Student: The target is an HNH endonuclease family protein: MVPLQQQVLRTDASGMPLEWIDYQQAVRLYHGGQVAYTCGSLLYRVRGGISARTGCRSVVEVNSIVATHGTNRALHKGYVPPLNNGTLFRRDAHMCLYCGSHFPAHDLSRDHVTPLSQQGEDSWTNVVTACKRCNNHKAGRTPEQAGMQLLAIPFRPTHAEYVYLKGRRVLADQMDFLQAHFPRSSPLRDRLRQSRGSADYGNTEQSAPSL

The starting minibinder is: QKEEEREREIRRILRKMRKIMKKMREAYKERGMDEAQRERVYEAFFPLFKGKLKKVSGDLDDEEIFELFKEVLQ

A model of the two together, with the target as the first chain:
């Protein structure tokens, strides 16, 4: 008996990505009559109890992508994904946007491009990943005031991009499905073309499960 | 007999995909999605469709698969 760790991509019935779920959540959606259709690859066959309808033991086949009924209020107009350091570091590929070096998460920090002391906001478009050395050097100044240059413009992820950034061990079919929902100009598209097919997109030990 | 079995499996895949597309179109009407959003969703499904067809008939080229996909979208 080995615990199943591969996540399932949940979408709404129109095919729009919503979230990652585990196999137990997928089985509950099946039993609750919430699954509209499934696609992608077969991940699990889960045996259930005896079906009152058929009198046979039920088997739930859980695919890599599961579409569900219902509305998703989080995808309404004006939605902004929650800002947190984990997804911020993944947005920036765990790279300091000042020096260009990669670091583990414990050596990284959230830097406000326009500092909070200068009325900068704590928002996706005003934060970048910075190593502690560069963040300390910049202090309470803008990059221009500190004589520093940003290597990339901070962007606000769309919901589909945010779902991707939260993913662990993203399968190739799940990745292709998510990528189709990215804006054509998404900075994440270039990163995906360079990927060697790894399901784990984090480059820190904290962002990936260990054996 | 292999050719006949292969054609039968292709038709089964097409029927399943048509059912999925019908459910998607019903959801589009309910949500009011525009044509650009629909195109992105179709682009998301094409690789999944291609993968299923290639497993059944690896000699189908991409143009043939795309034409079958277009038929499913009708």
């Amino acid at each position: 008996m080995v615990p199943l760790q591969q996540q399932v991509l949940r979408t709404d019935a129109s095919g729009m990505p919503l979230e990652w779920i585990d196999y137990q959540q997928a089985v509950r959606l099946y039993h609750g009559g919430q699954v509209a259709y499934t696609c992608g690859s077969l991940l699990y066959r889960v045996r259930g109890g005896i079906s009152a309808r058929t009198g046979c033991r039920s088997v739930v086949e859980v695919n890599s992508i599961v579409a569900t009924h219902g509305t998703n209020r989080a995808l309404h107009k004006g939605y902004v994904p929650p800002l947190n350091n984990g997804t911020l570091f993944r947005r920036d590929a765990h790279m300091c946007l000042y020096c260009g070096s990669h670091f583990p998460a414990h050596d990284l920090s959230r830097d406000h491009v326009t500092p909070l002391s200068q009325q900068g906001e704590d928002s996706w478009t005003n934060v970048v990943t910075a190593c502690k050395r560069c963040n300390n050097h910049k202090a309470g100044r803008t990059p221009e005031q500190a004589g520093m240059q940003l290597l990339a413009i901070p962007f606000r992820p769309t919901h589909a991009e945010y779902v991707y950034l939260k993913g662990r061990r993203v399968l190739a079919d799940q990745m292709d499905f998510l990528q189709a929902h990215f804006p054509r100009s998404s900075p994440l598209r270039d990163r995906l073309r360079q990927s060697r097919g790894s399901a784990d997109y984090g480059n820190t030990e904290q962002s990936a499960p260990s054996l | 007999q292999k050719e006949e079995e292969r054609e039968r499996e292709i038709r089964r895949i097409l029927r399943k995909m048509r059912k999925i597309m019908k459910k998607m179109r019903e959801a589009y009407k309910e949500r009011g999605m525009d044509e650009a959003q629909r195109e992105r969703v179709y682009e998301a499904f094409f690789p999944l469709f291609k993968g299923k067809l290639k497993k059944v008939s690896g000699d189908l080229d991409d143009e043939e698969i795309f034409e079958l996909f277009k038929e499913v979208l009708q």

Tutor: All structures and binding effects here are computed, not measured, and may be mistaken.

Student: What does A44E do in the binder's second helix?

Tutor: The modelled interface deteriorates sharply. Alanine rests against target F177, while the glutamate variant has no reliable placement. A larger, charged group probably fits poorly beside that ring.

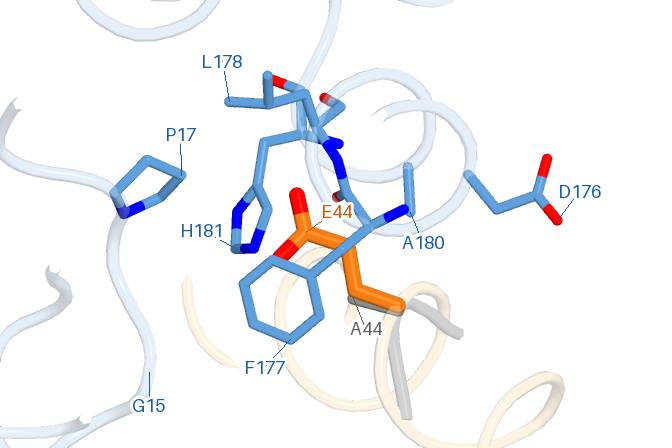
A44E overlaid on the earlier pose near target D176, F177 and H181, with the old side chain gray, the new orange and target residues blue. Only one of the repeated predictions is pictured each time, with dashes for its possible hydrogen bonds; the text goes by what most predictions agree on, which may be fewer bonds.

Student: And R40E, in the same helix?

Tutor: It is less likely to bind, by the model. Arginine only grazes target A180 through R184, yet reversing its charge leaves the pose uncertain. Such light contacts don't explain the loss.

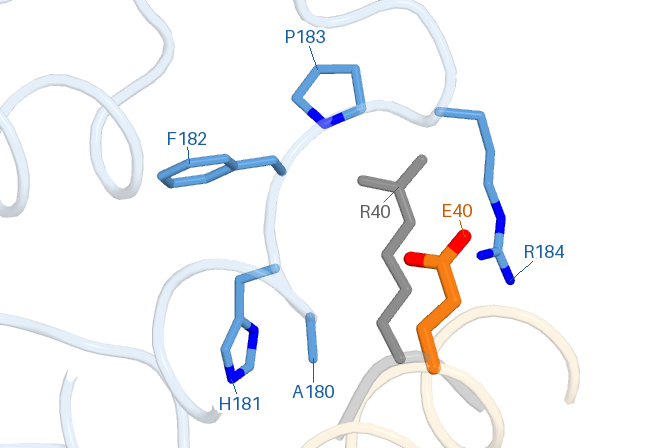
R40E overlaid on the earlier pose, beside target A180 through R184.

Student: What about G51R, further along?

Tutor: The modelled interface improves. Glycine makes no lasting contact, but arginine forms a salt bridge with target D176, which binder P47 now touches too. Pairing opposite charges plausibly helps. This variant becomes the reference.

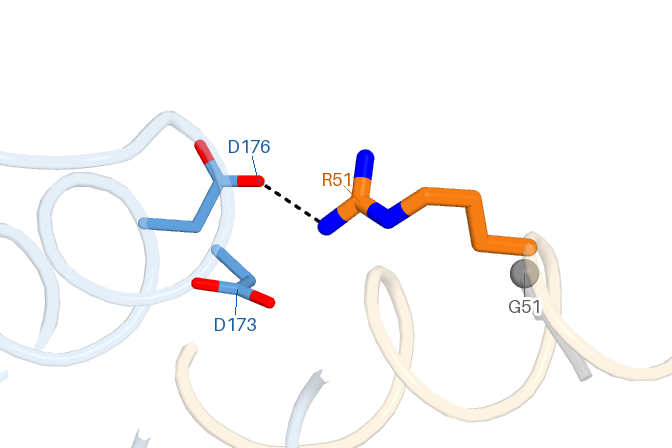
G51R with target D173 and D176.

Student: Suppose K23H, in the first helix, comes with A44Q?

Tutor: Binding becomes far less likely, by the model. In the reference, binder K23 lies against target A36 and Y37, and binder A44 against target F177; the variant has no dependable pose. Crowding at 44 is possible, but either change could be responsible.

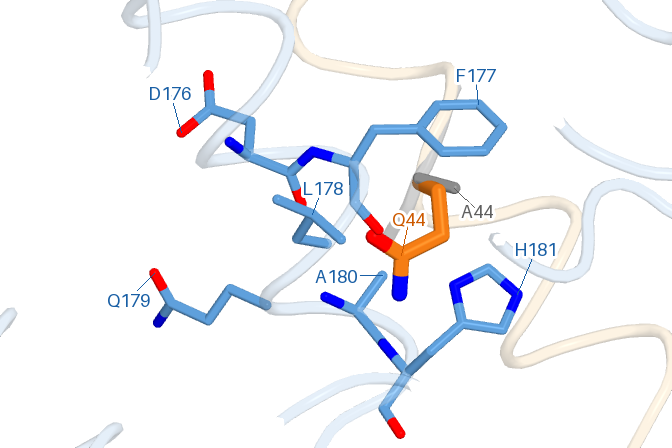
A44Q overlaid on the earlier pose, near target D176 through H181.

Student: How do E43K and P47K fare together?

Tutor: The modelled interface deteriorates. Binder E43 touches target A180 and forms salt bridges with target R184 and R189, all lost with lysine. Binder K47 bridges to target D176, where proline merely touches, and the pose shifts. The new charge pair may not make up for those lost.

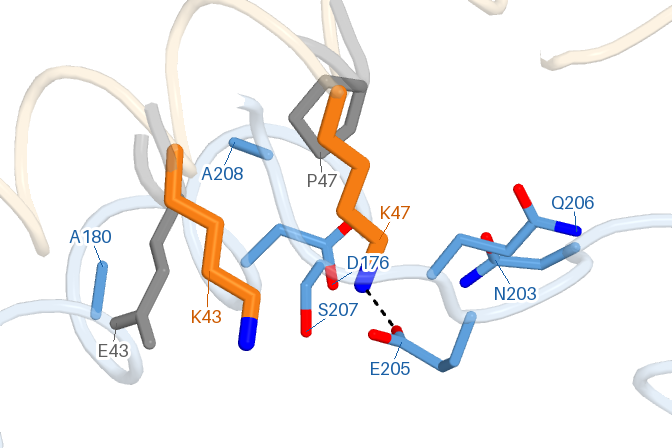
E43K and P47K, with target residues including D176 and A180.

Student: What happens with F45K?

Tutor: By the model, this variant is much less likely to bind. Binder F45 sits against the aromatic rings of target Y37 and F177, and with lysine no convincing pose emerges. That oily patch probably accommodates a charge badly.

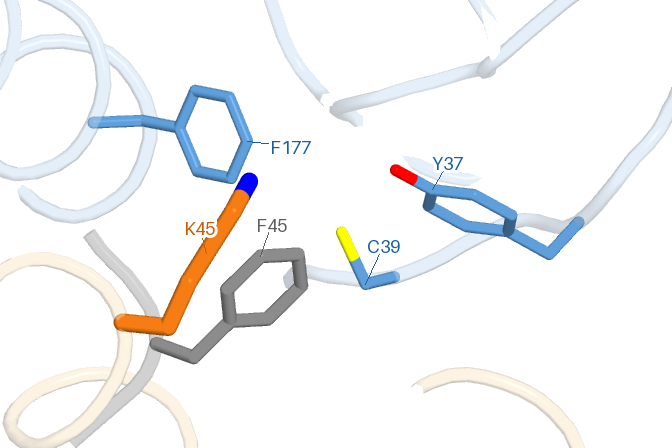
F45K overlaid on the earlier pose, with target Y37, C39 and F177.

Student: Back at binder position 40, what does R40D do?

Tutor: The modelled interface deteriorates greatly. Arginine now leans on target A180 and H181. Aspartate keeps the A180 contact and bridges to target R184 and R189, but the binder shifts, and its E43 loses target A180 and R189. New salt bridges need not improve the overall fit.

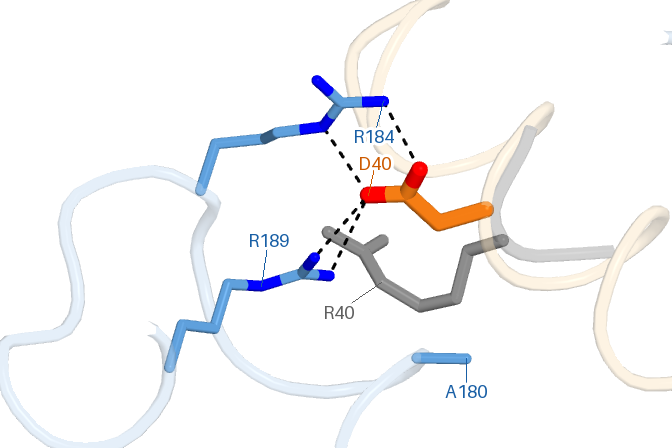
R40D with target A180, R184 and R189, the old binder overlaid on the new pose.

Student: And R40K?

Tutor: Here too, binding is far less likely, by the model. The binder adopts a different pose, with lysine only brushing target D176 and A180. Since positive charge isn't enough, arginine's reach or flat tip may matter.

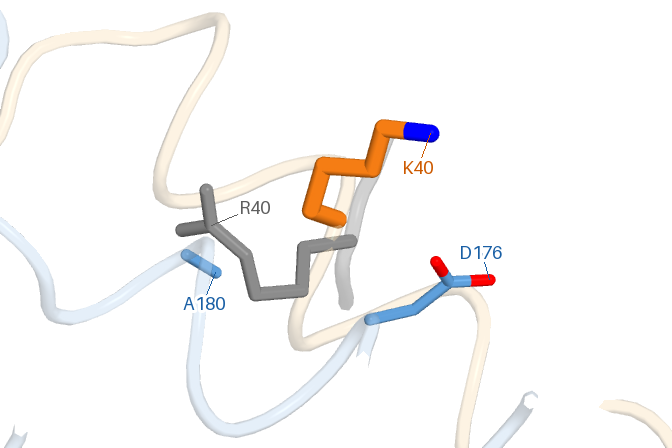
R40K with target D176 and A180, the old binder overlaid on the new pose.

Student: What comes of I20L with L48T?

Tutor: The pair is less likely to bind, by the model. Binder L20 keeps isoleucine's contact with target Y37 and adds C39. However, binder L48 nestles against target C39 and G40, whereas threonine just skims target D173 and D176. Binder M24 and A27 also lose target S14. Lost hydrophobic packing at 48 is a plausible cause, though not isolated.

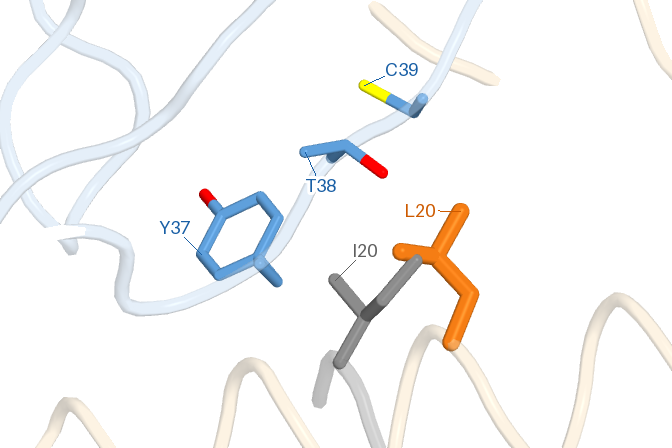
I20L with target Y37, T38 and C39.

Student: What about K23R alone?

Tutor: The modelled interface is essentially unchanged, so the reference stays. Like lysine, arginine lies along target Y37, and it hydrogen-bonds to the backbone of target A36. Either long, basic side chain seems to serve.

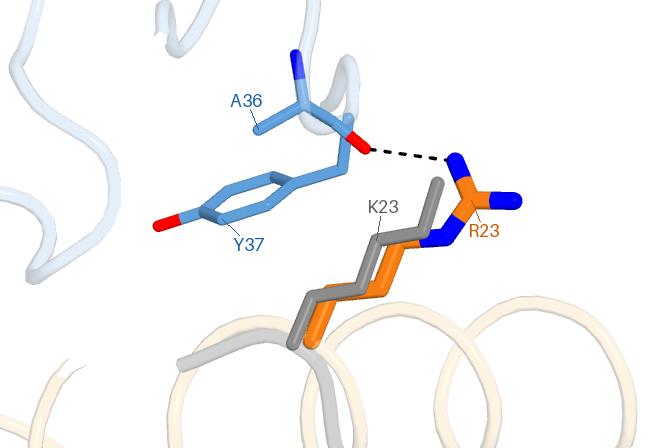
K23R with target A36 and Y37.

Student: And K23R combined with E43S?

Tutor: Now the modelled interface deteriorates severely. Serine loses glutamate's salt bridges to target R184 and R189, the pose shifts, and binder R23 leaves target A36 and Y37, scarcely reaching A13. Because K23R alone is neutral, E43S is the likely cause, at least in this pairing.

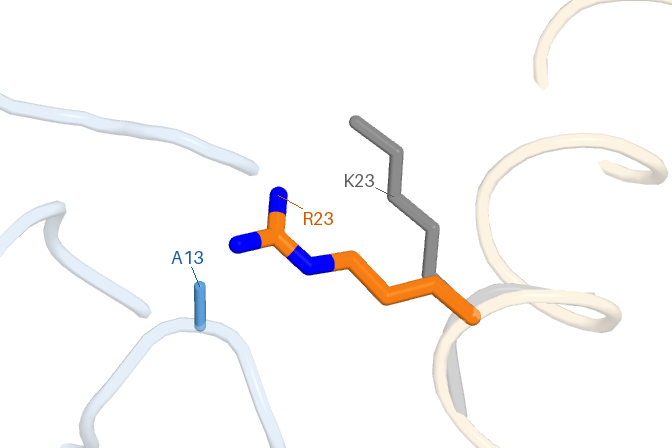
K23R with target A13, the old binder overlaid on the new pose.

Student: What do F45L and L48A do together?

Tutor: They make binding much less likely, by the model. No trustworthy pose remains once binder F45, against target Y37 and F177, and binder L48, against target C39 and G40, both shrink. Both stay nonpolar, so lost bulk probably matters, though their shares are unknown.

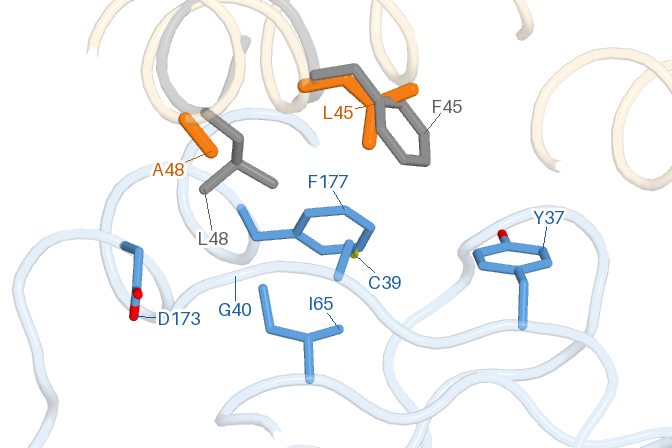
F45L and L48A overlaid on the earlier pose, with target Y37, C39, G40 and F177.

Student: How about V41A, in the second helix?

Tutor: It is more likely to bind, by the model, and becomes the reference. Valine has no persistent contact in the previous reference, and alanine only grazes target S14 and H181. Elsewhere, binder R31 gains a salt bridge with target D12 and binder R40 a hydrogen bond to target F182's backbone, while binder E43 loses target A180 and R189. The smaller side chain may let the helices settle differently.

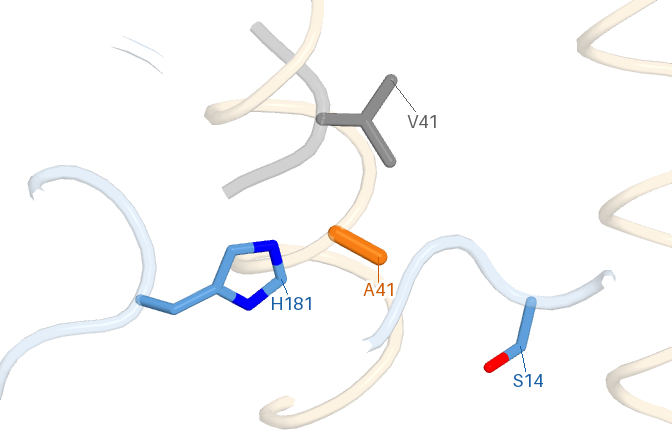
V41A with target S14 and H181.

Student: What follows from M24V with P47Q?

Tutor: The modelled interface improves, making this the reference. In the first helix, valine keeps methionine's contact with target S14 and adds Y37. Glutamine touches target D176 more lightly than proline does, but generally suits a helix better. Binder Q37 gains target M16, and binder R40 trades its hydrogen bond for contact with target H181. Either change could account for the improvement.

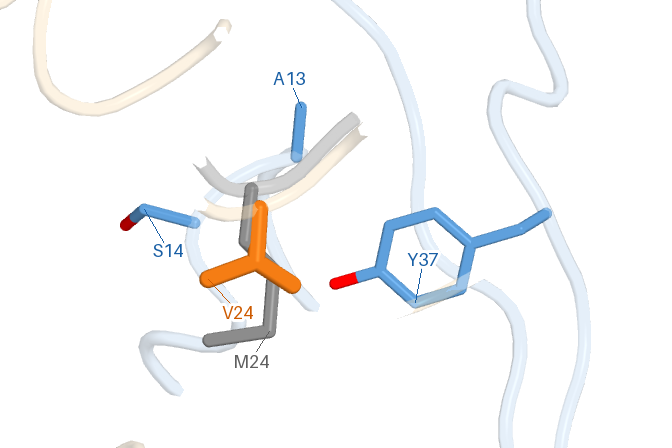
M24V with target A13, S14 and Y37.

Student: And K50R with D59E?

Tutor: Binding is about as likely as before, by the model. Neither binder position, in the second helix and a loop respectively, holds a target contact before or after, and both keep their charge. Binder Q37 loses target M16, and the reference stays.

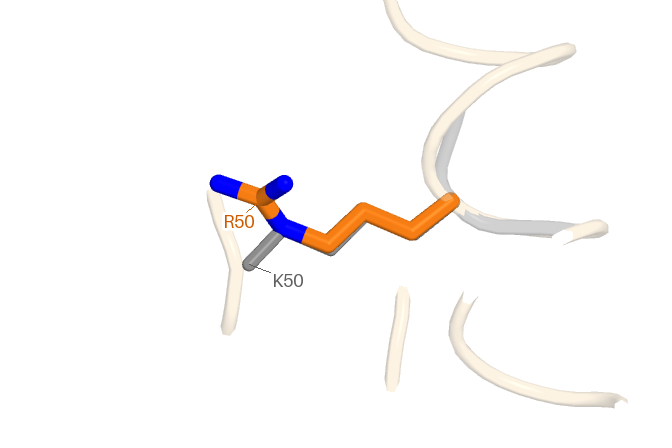
K50R, with no target residue near enough to draw.

Student: What about A44V with K52R?

Tutor: The modelled interface deteriorates by a wide margin. Valine keeps alanine's contact with target F177 and adds D176, while arginine loses binder K52's hydrogen bond to target G40's backbone. Binder V24, Q37 and R40 lose contacts too. Extra bulk at 44, the missing bond, or both could be responsible.

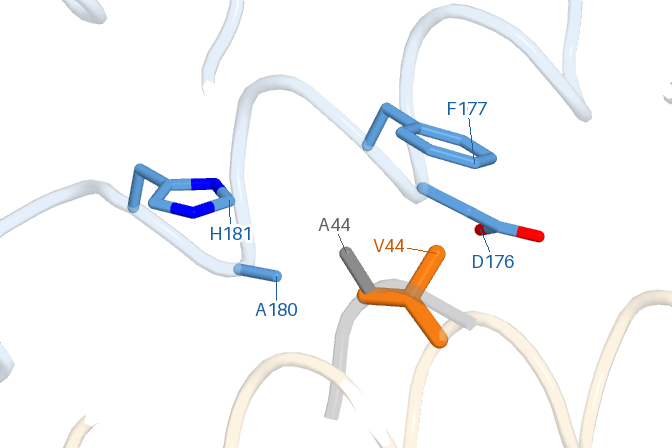
A44V with target D176, F177, A180 and H181.

Student: Which design is best overall?

Tutor: The one carrying M24V, V41A, P47Q and G51R. By the model, it is far more likely to bind than the start, and its interface is confidently predicted.

Its sequence is: QKEEEREREIRRILRKMRKIMKKVREAYKERGMDEAQRERAYEAFFQLFKRKLKKVSGDLDDEEIFELFKEVLQ

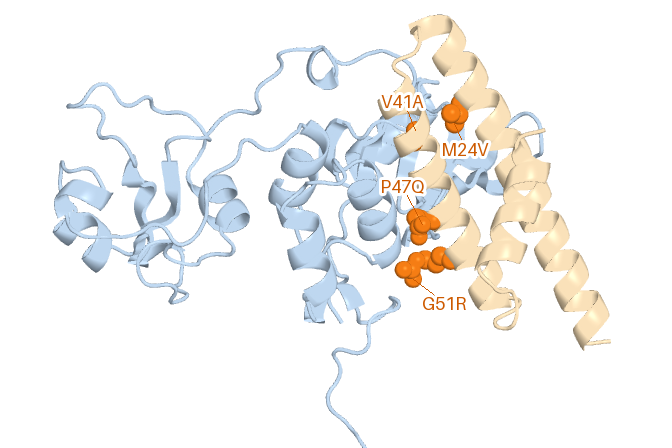
The final complex, target pale blue and binder pale orange, with side chains that differ from the start as orange spheres.

Student: So what does this target want from a binder?

Tutor: The predictions favor a hydrophobic center: binder F45 against target Y37 and F177, binder L48 against target C39, I65 and F177, and a small A44 beside that same F177. Binder I20, V24 and a long, basic residue at 23 also cover target Y37, while binder A27 and Y28 meet target S14.

Around this, they favor binder R51 pairing with target D176, binder R31 with target D12, and binder K52 reaching target G40's backbone. The binder does best with arginine at 40, glutamate at 43 and alanine at 41.

They disfavor charge at binder 44 or 45 and every tested replacement of R40. Enlarging 44 with a neutral residue, shrinking 45 or 48, and replacing E43 also look unfavorable, although that evidence comes from paired changes.